The starting design is a nanobody that sets all three CDR loops against a sugar isomerase domain-containing protein from a Hydrogenedentes bacterium. Every structure and outcome here is a prediction, with no measured affinity behind it.

Target: MCKRRGRFSTRLNPPKSEPIHAAADLIARSLIKNGVWHVFGAGHSHLIAEEAYSRMGGLAPVNAVLFPPLMLHEGPVSARRMARIPGIAKVLFERADLRPGEVLTIISNSGRDAVPIEMALLAREKGVSTVAVTSLAQARLAKNSPGFNVKLFEICDVVIDNCTGEGDAALKITGTESLVGPMSTLAGVAVIQQITYLIARAFVESGREAPVFRSVHAAGGEQWNARLVQVFGARAHLR

Starting binder: DVQLQASGGGSVQAGGSLRLSCVASQNISDKYLLGWYRQVPGSQRERVALISNDYINYAGSVEGRFTISRDNAKNSIYLQMNNLKPEDSAVYYCRAVLRYGYWGQGTQVTVSS

Computed backbone of the complex, before any changes:
């Protein structure tokens, strides 16, 4: 049995349970009605969208809204600049095929950039509910983008504070002014997996089989996973 | 710009009810996130209730006692406050959010023991 825990995991301030349950309930109701859970983040926040997407122990009806210029693949400086350009979100939104009654979860620490904000506005216009995973401490300190007087957390239906501080990095080392150990990805991954667990539980409690990928080493796991891909693959872009 | 006019505050004894109203100067379509917030002197404004097209959200302290609603034909949102407690005493503000967020002026609610 591995008993080691990293210093980051023992130092995380846990997000509040109420917003996580609210998000899970909202998403579960959509998925039970054959909806898809859409997840988006720019820059390092895209990692949290990928954590929700197409893995053992994760939900099958999840669509990660991935766009390489906004991720790390084309360069993180360019991605940061791209995330501030108004109008890009419309292209992503049209490609993602979000439908009324579905849920879009947006991950953004400051929630100040044009793309995350516009994704939330476009979702509301289409009748898609919105969940923000953000840092309230960072969001309140950040300057608003031109053309807005609100942050992402002021727009979304459900807001989950990841409880990270200013600058995200939390660890001091004697001999440098730099803080080390950004916490927001760790917190965001924990939030996503808590939501996933609660959704799976909601399926079971409603008398339904939860659409969760199984280990390929479990009995019948490969056949089960193939069925999930057959059912959800087109909407979740699994192929 | 959206102007918001809040009303319906007043004094009531514990256990009583009040209904707050907020009228917008223009169409507050299904695109807006609408809500009620409250503030006691020396504290931050805190969320009480939000309503959007697909979702209603309440603060845990008011869940089951307060009901938010909207009437799009009247450009209005409401907060029905039942079983009021002294800790509900505050200035209540309505808000409408789209690309910009707009605040109404406050309306005082005072609940006496």
């Amino acid at each position: 049995m591995c008993k080691r825990r990293g210093r980051f995991s023992t130092r995380l301030n846990p997000p509040k349970s109420e917003p996580i349950h609210a998000a899970a309930d909202l998403i579960a109701r959509s998925l039970i009605k054959n909806g898809v859970w859409h997840v988006f983040g720019a820059g390092h926040s895209h990692l949290i969208a990928e954590e929700a997407y197409s893995r053992m122990g994760g939900l099958a009806p999840v669509n990660a809204v991935l766009f390489p210029p906004l991720m790390l693949h084309e360069g993180p400086v360019s991605a940061r600049r791209m995330a501030r350009i108004p109008g890009i979100a419309k292209v992503l939104f049209e490609r993602a095929d979000l439908r009324p009654g579905e849920v879009l979860t947006i991950i953004s620490n400051s929630g100040r950039d044009a793309v995350p904000i516009e994704m939330a506005l476009l979702a509301r216009e289409k009748g898609v509910s919105t969940v923000a995973v953000t840092s309230l401490a960072q969001a309140r300190l950040a300057k608003n983008s031109p053309g807005f007087n609100v942050k992402l957390f002021e727009i979304c239906d459900v807001v989950i504070d990841n409880c990270t501080g200013e600058g995200d990095a939390a660890l001091k080392i004697t001999g440098t002014e730099s803080l080390v150990g950004p916490m927001s990805t760790l917190a965001g991954v924990a939030v996503i997996q808590q939501i996933t667990y609660l959704i799976a539980r909601a399926f079971v409690e409603s008398g339904r089989e939860a659409p969760v990928f199984r280990s390929v080493h479990a009995a019948g796991g490969e056949q089960w996973n193939a069925r999930l891909v057959q059912v959800f693959g087109a909407r979740a872009h699994l192929r | 710009d959206v102007q918001l006019q809040a009303s319906g505050g007043g004094s009531v004894q514990a256990g009583g009810s009040l209904r707050l109203s907020c009228v917008a100067s223009q169409n507050i379509s299904d695109k807006y996130l609408l809500g009620w917030y409250r503030q006691v002197p020396g504290s931050q404004r805190e969320r009480v209730a939000l309503i959007s097209n697909d979702y209603i959200n309440y603060a845990g302290s008011v869940e089951g006692r307060f009901t938010i609603s909207r009437d799009n034909a009247k450009n209005s949102i409401y907060l029905q406050m039942n079983n009021l407690k002294p800790e509900d005493s505050a200035v209540y503000y309505c808000r409408a959010v789209l690309r910009y967020g707009y605040w109404g002026q406050g309306t005082q609610v005072t609940v006496s023991s």

Numbering is sequential along each chain, not by an antibody scheme. In CDR1, Lys31 rests on target Glu125 and Leu33 on target Ile155. In CDR2, Ser52 hydrogen-bonds to target Asp157, while Tyr55 lies across target Leu26, Asp157 and Val158. In CDR3, Arg95 and Arg99 form salt bridges with target Glu154 and Glu118, and Tyr100 and Gly101 meet the target's Gly147–Asn149 loop. Each trial mutates the best design so far, called the parent.

## Trial 1: N53T and L98N

Binder Asn53 only grazes target Gly127, as Leu98 does target Leu121. The pair is favored by the calculation and carried forward. Thr53 makes no stable contact, Asn98 brushes target Leu121, Val150 and Ile155, and binder Val97 now packs against target Val150. That packing may explain the gain, though neither mutation can be credited alone.

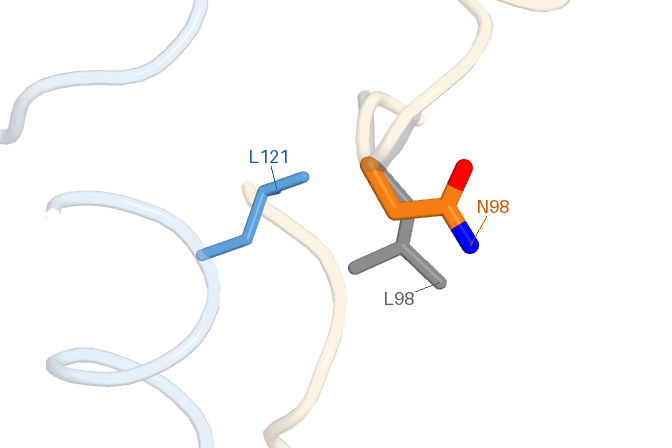
L98N beside target Leu121, with the old side chain gray, the new one orange and the target blue. Only one of the repeated predictions is pictured each time, with dashes for its possible hydrogen bonds; the text counts only contacts that most of the models share.

## Trial 2: L33E

Glutamate replaces the leucine resting on target Ile155. This is predicted to impair binding severely, and no reliable pose emerges. A charge probably suits this hydrophobic spot poorly, especially with target Glu154 and Asp157 nearby.

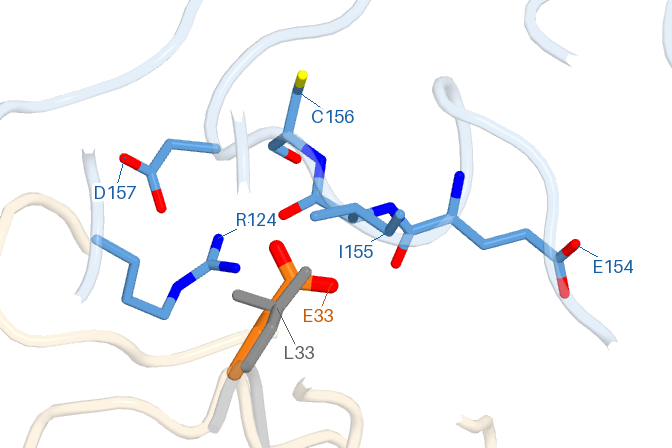
L33E laid onto the parent's pose, near target Glu154, Ile155 and Asp157.

## Trial 3: R95F

Binder Arg95 pairs with target Glu154. Phenylalanine here underperforms badly in silico. The ring finds no steady partner, binder Val97, Arg99 and Tyr100 each lose some packing, and binder Glu63 comes near the like-charged target Glu18. The arginine seems to help position all of CDR3.

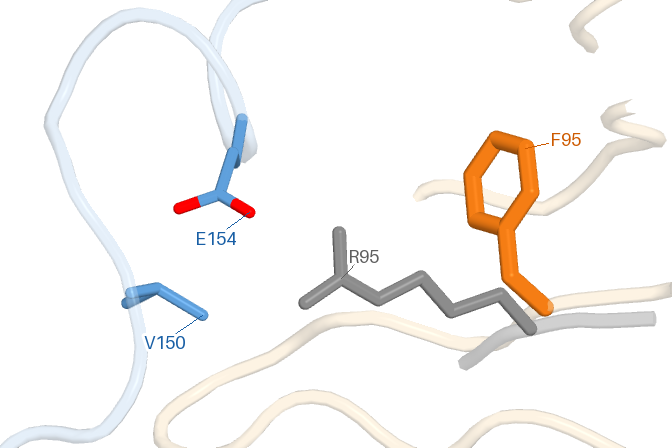
R95F with target Val150 and Glu154.

## Trial 4: Y32W and S52T

Binder Tyr32 skims target Arg124, and Ser52 hydrogen-bonds to target Asp157. The calculation strongly disfavors the pair and cannot place the binder with confidence. Both mutations add bulk, and either could be responsible.

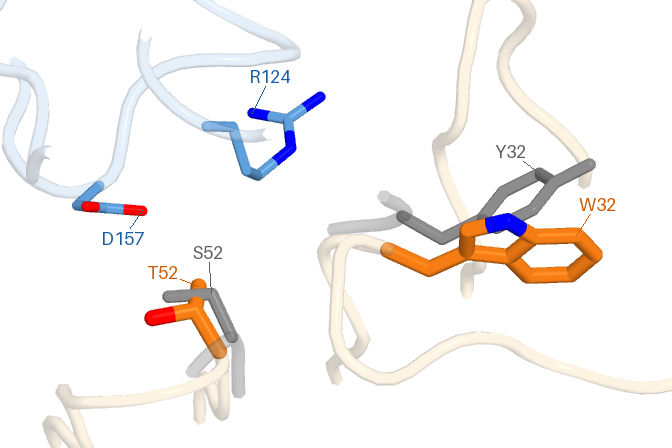
S52T and Y32W with target Arg124 and Asp157.

## Trial 5: R99E and Y100D

Binder Arg99 bridges to target Glu118 and leans on Phe148, while binder Tyr100 covers target Gly147 through Asn149, bonding to the Gly147 backbone. Predicted binding falls steeply, leaving no dependable pose. Reversing the charge opposite Glu118 is a plausible cause, though this trial cannot separate the mutations.

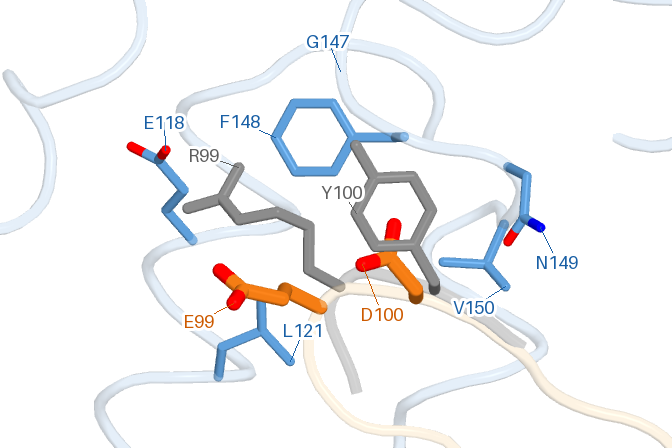
R99E and Y100D laid onto the parent's pose, near target Glu118, Phe148 and Asn149.

## Trial 6: R95Y and R99W

Aromatic rings replace the arginines paired with target Glu154 and Glu118. The variant is heavily disfavored by the calculation, and its placement is uncertain. Extra ring surface apparently cannot substitute for positive charge facing these acids.

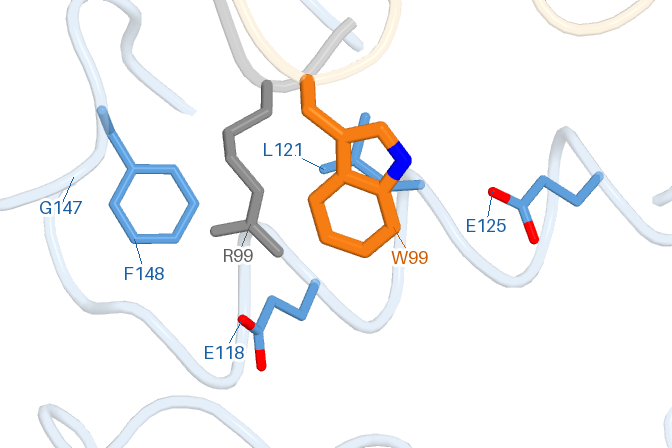
R99W laid onto the parent's pose, near target Glu118, Leu121 and Phe148.

## Trial 7: S52W and Y100P

Binder Ser52 bonds to target Asp157, and Tyr100 lies along the target's Gly147 loop. Together the mutations are predicted to impair binding greatly, with no convincing complex. Tryptophan may be too large for the serine's space, and proline may distort CDR3.

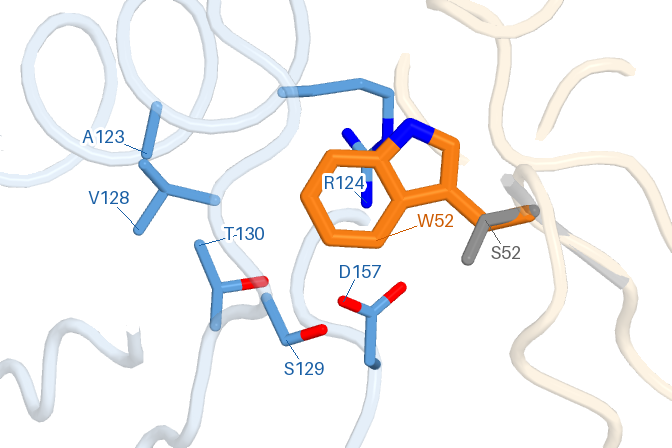
S52W laid onto the parent's pose, near target Arg124, Ser129 and Asp157.

## Trial 8: K31R and L33N

In the parent, Lys31 just reaches target Arg124, and Leu33 sits on target Ile155. The variant falls far behind in silico and has no settled pose. As with L33E, a polar group at position 33 is the likely problem, although K31R may contribute.

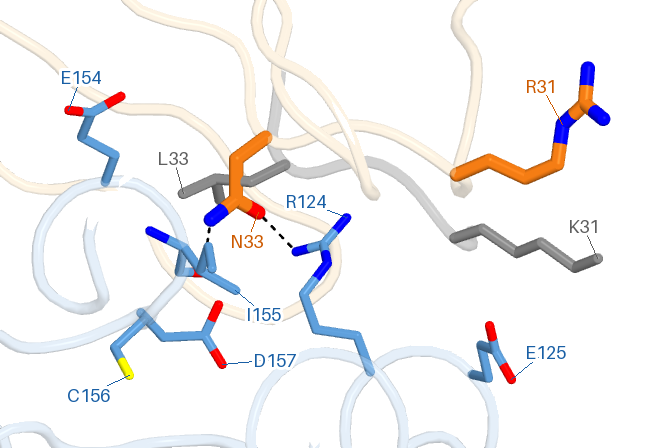
L33N and K31R with target Arg124, Glu125 and Ile155.

## Trial 9: R99Q and G101N

Binder Arg99 engages target Glu118 and Phe148, and the Gly101 backbone bonds to target Asn149. The calculation disfavors this pair by a wide margin, giving no trustworthy pose. Glutamine cannot form the salt bridge, which may matter, but its effect is entangled with that of G101N.

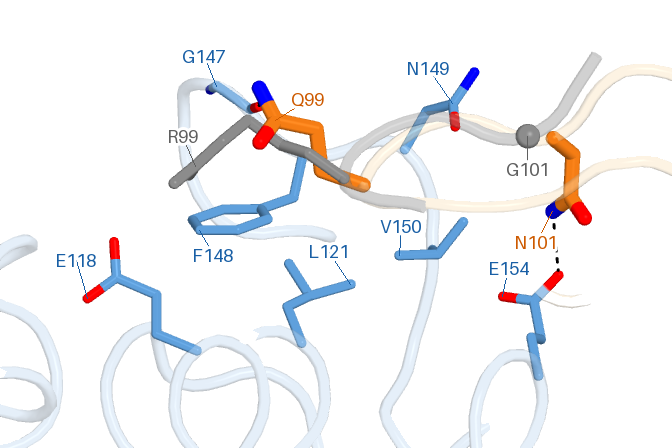
R99Q and G101N with target Glu118, Phe148 and Asn149.

## Trial 10: Y55F and R95T

Binder Tyr55, lying on target Leu26, Asp157 and Val158, loses its hydroxyl, and Arg95, the partner of target Glu154, becomes threonine. The variant underperforms sharply in silico, without a clear binding mode. Given R95F, losing the arginine could be enough, so the hydroxyl's value remains unknown.

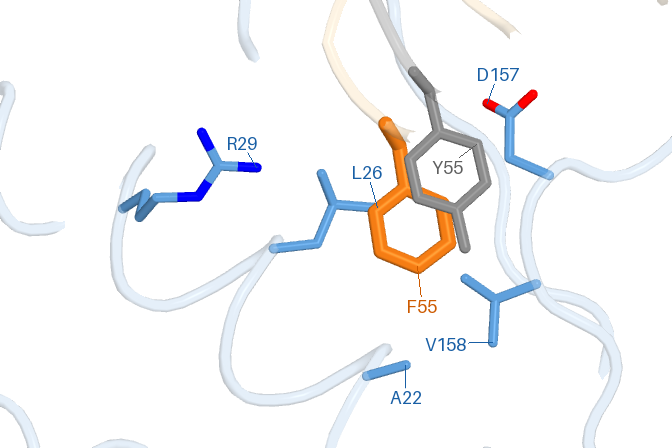
Y55F with target Leu26, Asp157 and Val158.

## Trial 11: D30N

Binder Asp30 makes only glancing contact with target Arg124. Its amide counterpart is predicted to improve binding and joins the parent. Asn30 touches Arg124 just as lightly, but binder Arg99 gains a backbone-to-backbone hydrogen bond with target Asn149. The local contacts do not explain the gain; shedding a negative charge near an acid-rich site may help.

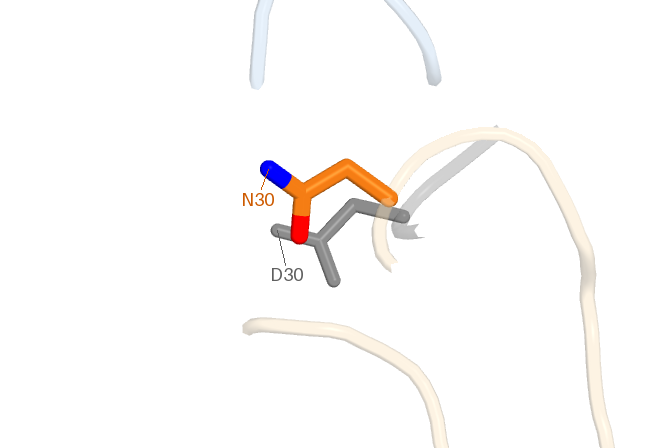
D30N, with no target residue close enough to draw.

## Trial 12: Y100D and G101V

Binder Tyr100 spans target Gly147 through Asn149, and the Gly101 backbone bonds to that asparagine. The variant outperforms the parent in silico and replaces it. Asp100 now hydrogen-bonds to target Asn149, while Val101 only brushes Asn149 and Val150. Binder Asn30 settles on target Glu125, and binder Val97 moves from target Val150 to Ile155. Arg95 gives up its salt bridge but bonds to the backbone of target Glu154.

The benefit may come from this broader repacking, and cannot be assigned to either mutation. Since Asp100 is tolerated here, R99E looks the likelier culprit in trial 5.

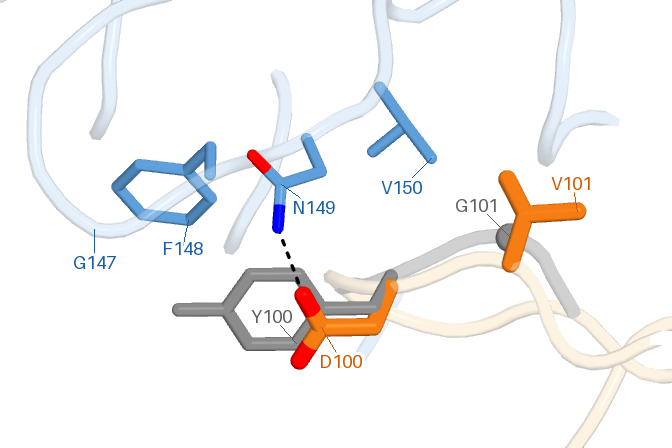
Y100D and G101V with target Gly147, Phe148, Asn149 and Val150.

## Trial 13: N30D and D100L

Binder Asn30 rests on target Glu125, and Asp100 bonds to target Asn149. The calculation strongly disfavors the pair and yields no reliable pose. Aspartate would put like charges together at Glu125, and leucine's side chain cannot hydrogen-bond; either could account for the loss.

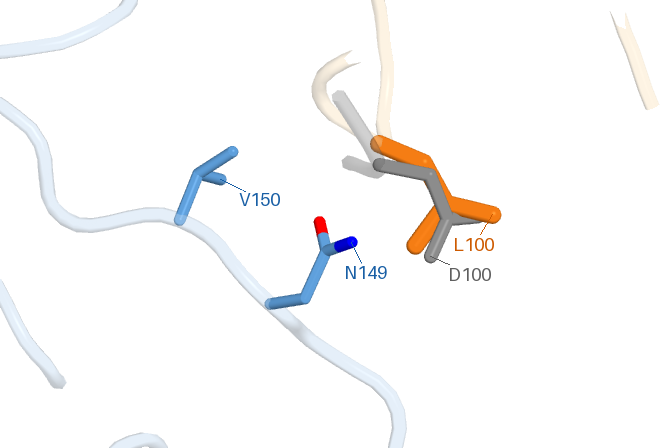
D100L with target Asn149 and Val150.

## Trial 14: R99Y

Binder Arg99 holds target Glu118, Phe148 and the Asn149 backbone. Tyrosine is predicted to impair binding, though less drastically than the earlier losses. It keeps the Phe148 packing and backbone bond and adds contact with target Leu121, but the salt bridge is gone. The charge seems worth more than the added packing.

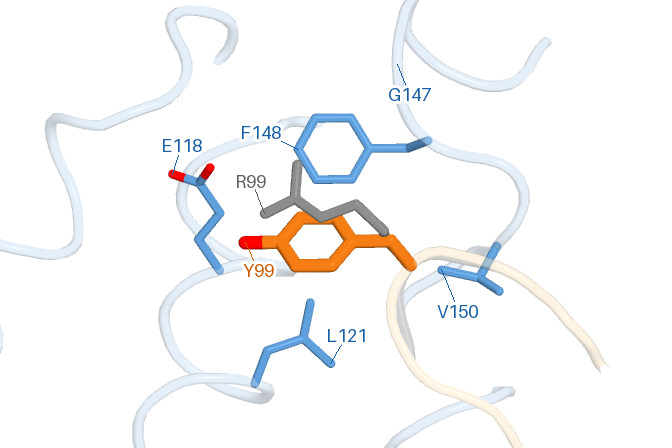
R99Y with target Glu118, Leu121 and Phe148.

## Trial 15: Y55K and R99L

Binder Tyr55 now covers target Ala22 as well as Leu26, Asp157 and Val158, while Arg99 still pairs with target Glu118. This variant greatly underperforms in silico, with its position unresolved. Lysine probably fits the largely hydrophobic patch poorly, and leucine cannot make the salt bridge.

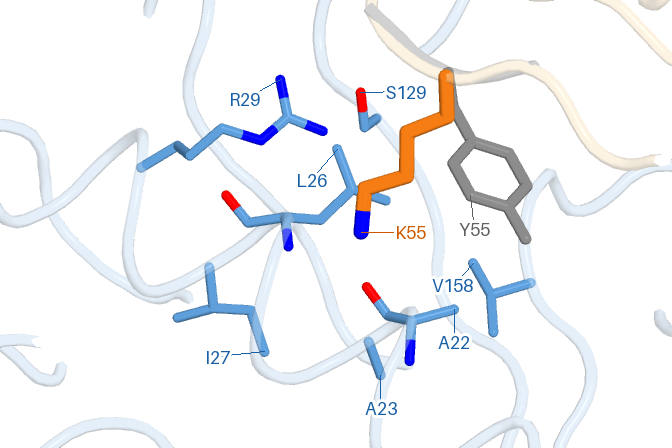
Y55K laid onto the parent's pose, near target Ala22, Leu26 and Val158.

## Trial 16: S52P

Proline replaces the serine bonded to target Asp157. Predicted binding is much impaired. Pro52 lies against Asp157 without the hydrogen bond, and binder Tyr55 loses its packing on that residue. With the threonine and tryptophan variants, this suggests a need for both small size and a hydrogen-bond donor.

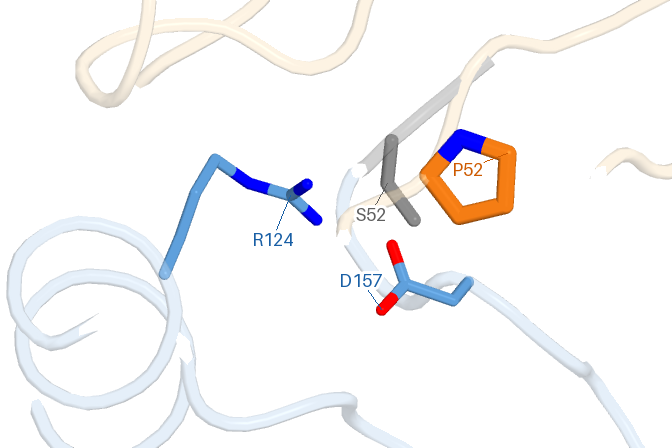
S52P with target Arg124 and Asp157.

## Trial 17: N30G and R95Y

Binder Asn30 contacts target Glu125, and Arg95 bonds to the target's Glu154 backbone. The pair is heavily disfavored by the calculation, and no credible pose remains. Arg95 may matter even without its salt bridge, though glycine could also loosen CDR1.

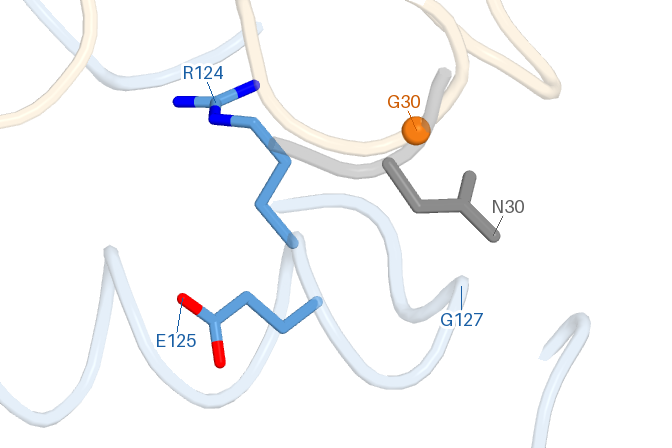
N30G with target Arg124, Glu125 and Gly127.

## The final design

The best design is that of trial 12, carrying D30N, N53T, L98N, Y100D and G101V. It far outperforms the start in silico, and its interface is confidently predicted.

Final binder: DVQLQASGGGSVQAGGSLRLSCVASQNISNKYLLGWYRQVPGSQRERVALISTDYINYAGSVEGRFTISRDNAKNSIYLQMNNLKPEDSAVYYCRAVNRDVYWGQGTQVTVSS

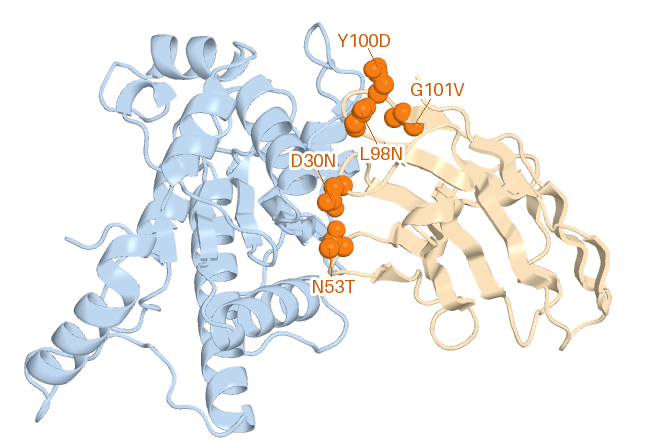
The final complex, with the target pale blue, the binder pale orange and side chains that differ from the start as orange spheres.

## What this target wants

The predictions favor a binder that answers the site's acids and covers its hydrophobic patches. That means arginine at binder position 99 for target Glu118, arginine at 95 near target Glu154, and a small donor, serine, at 52 for target Asp157. Binder Leu33 and Val97 supply aliphatic packing on target Ile155, and Tyr55 lays a ring over target Ala22, Leu26 and Val158. Neutral asparagine is preferred to aspartate at 30, and aspartate at 100, bonded to target Asn149, is favored together with Val101.

The calculations argue against polar residues at 33, bulk or proline at 52, and replacing either arginine. Much of this evidence, including all of it for Tyr55, comes from paired mutations, so the firmest lessons are those from single changes at 30, 33, 52, 95 and 99.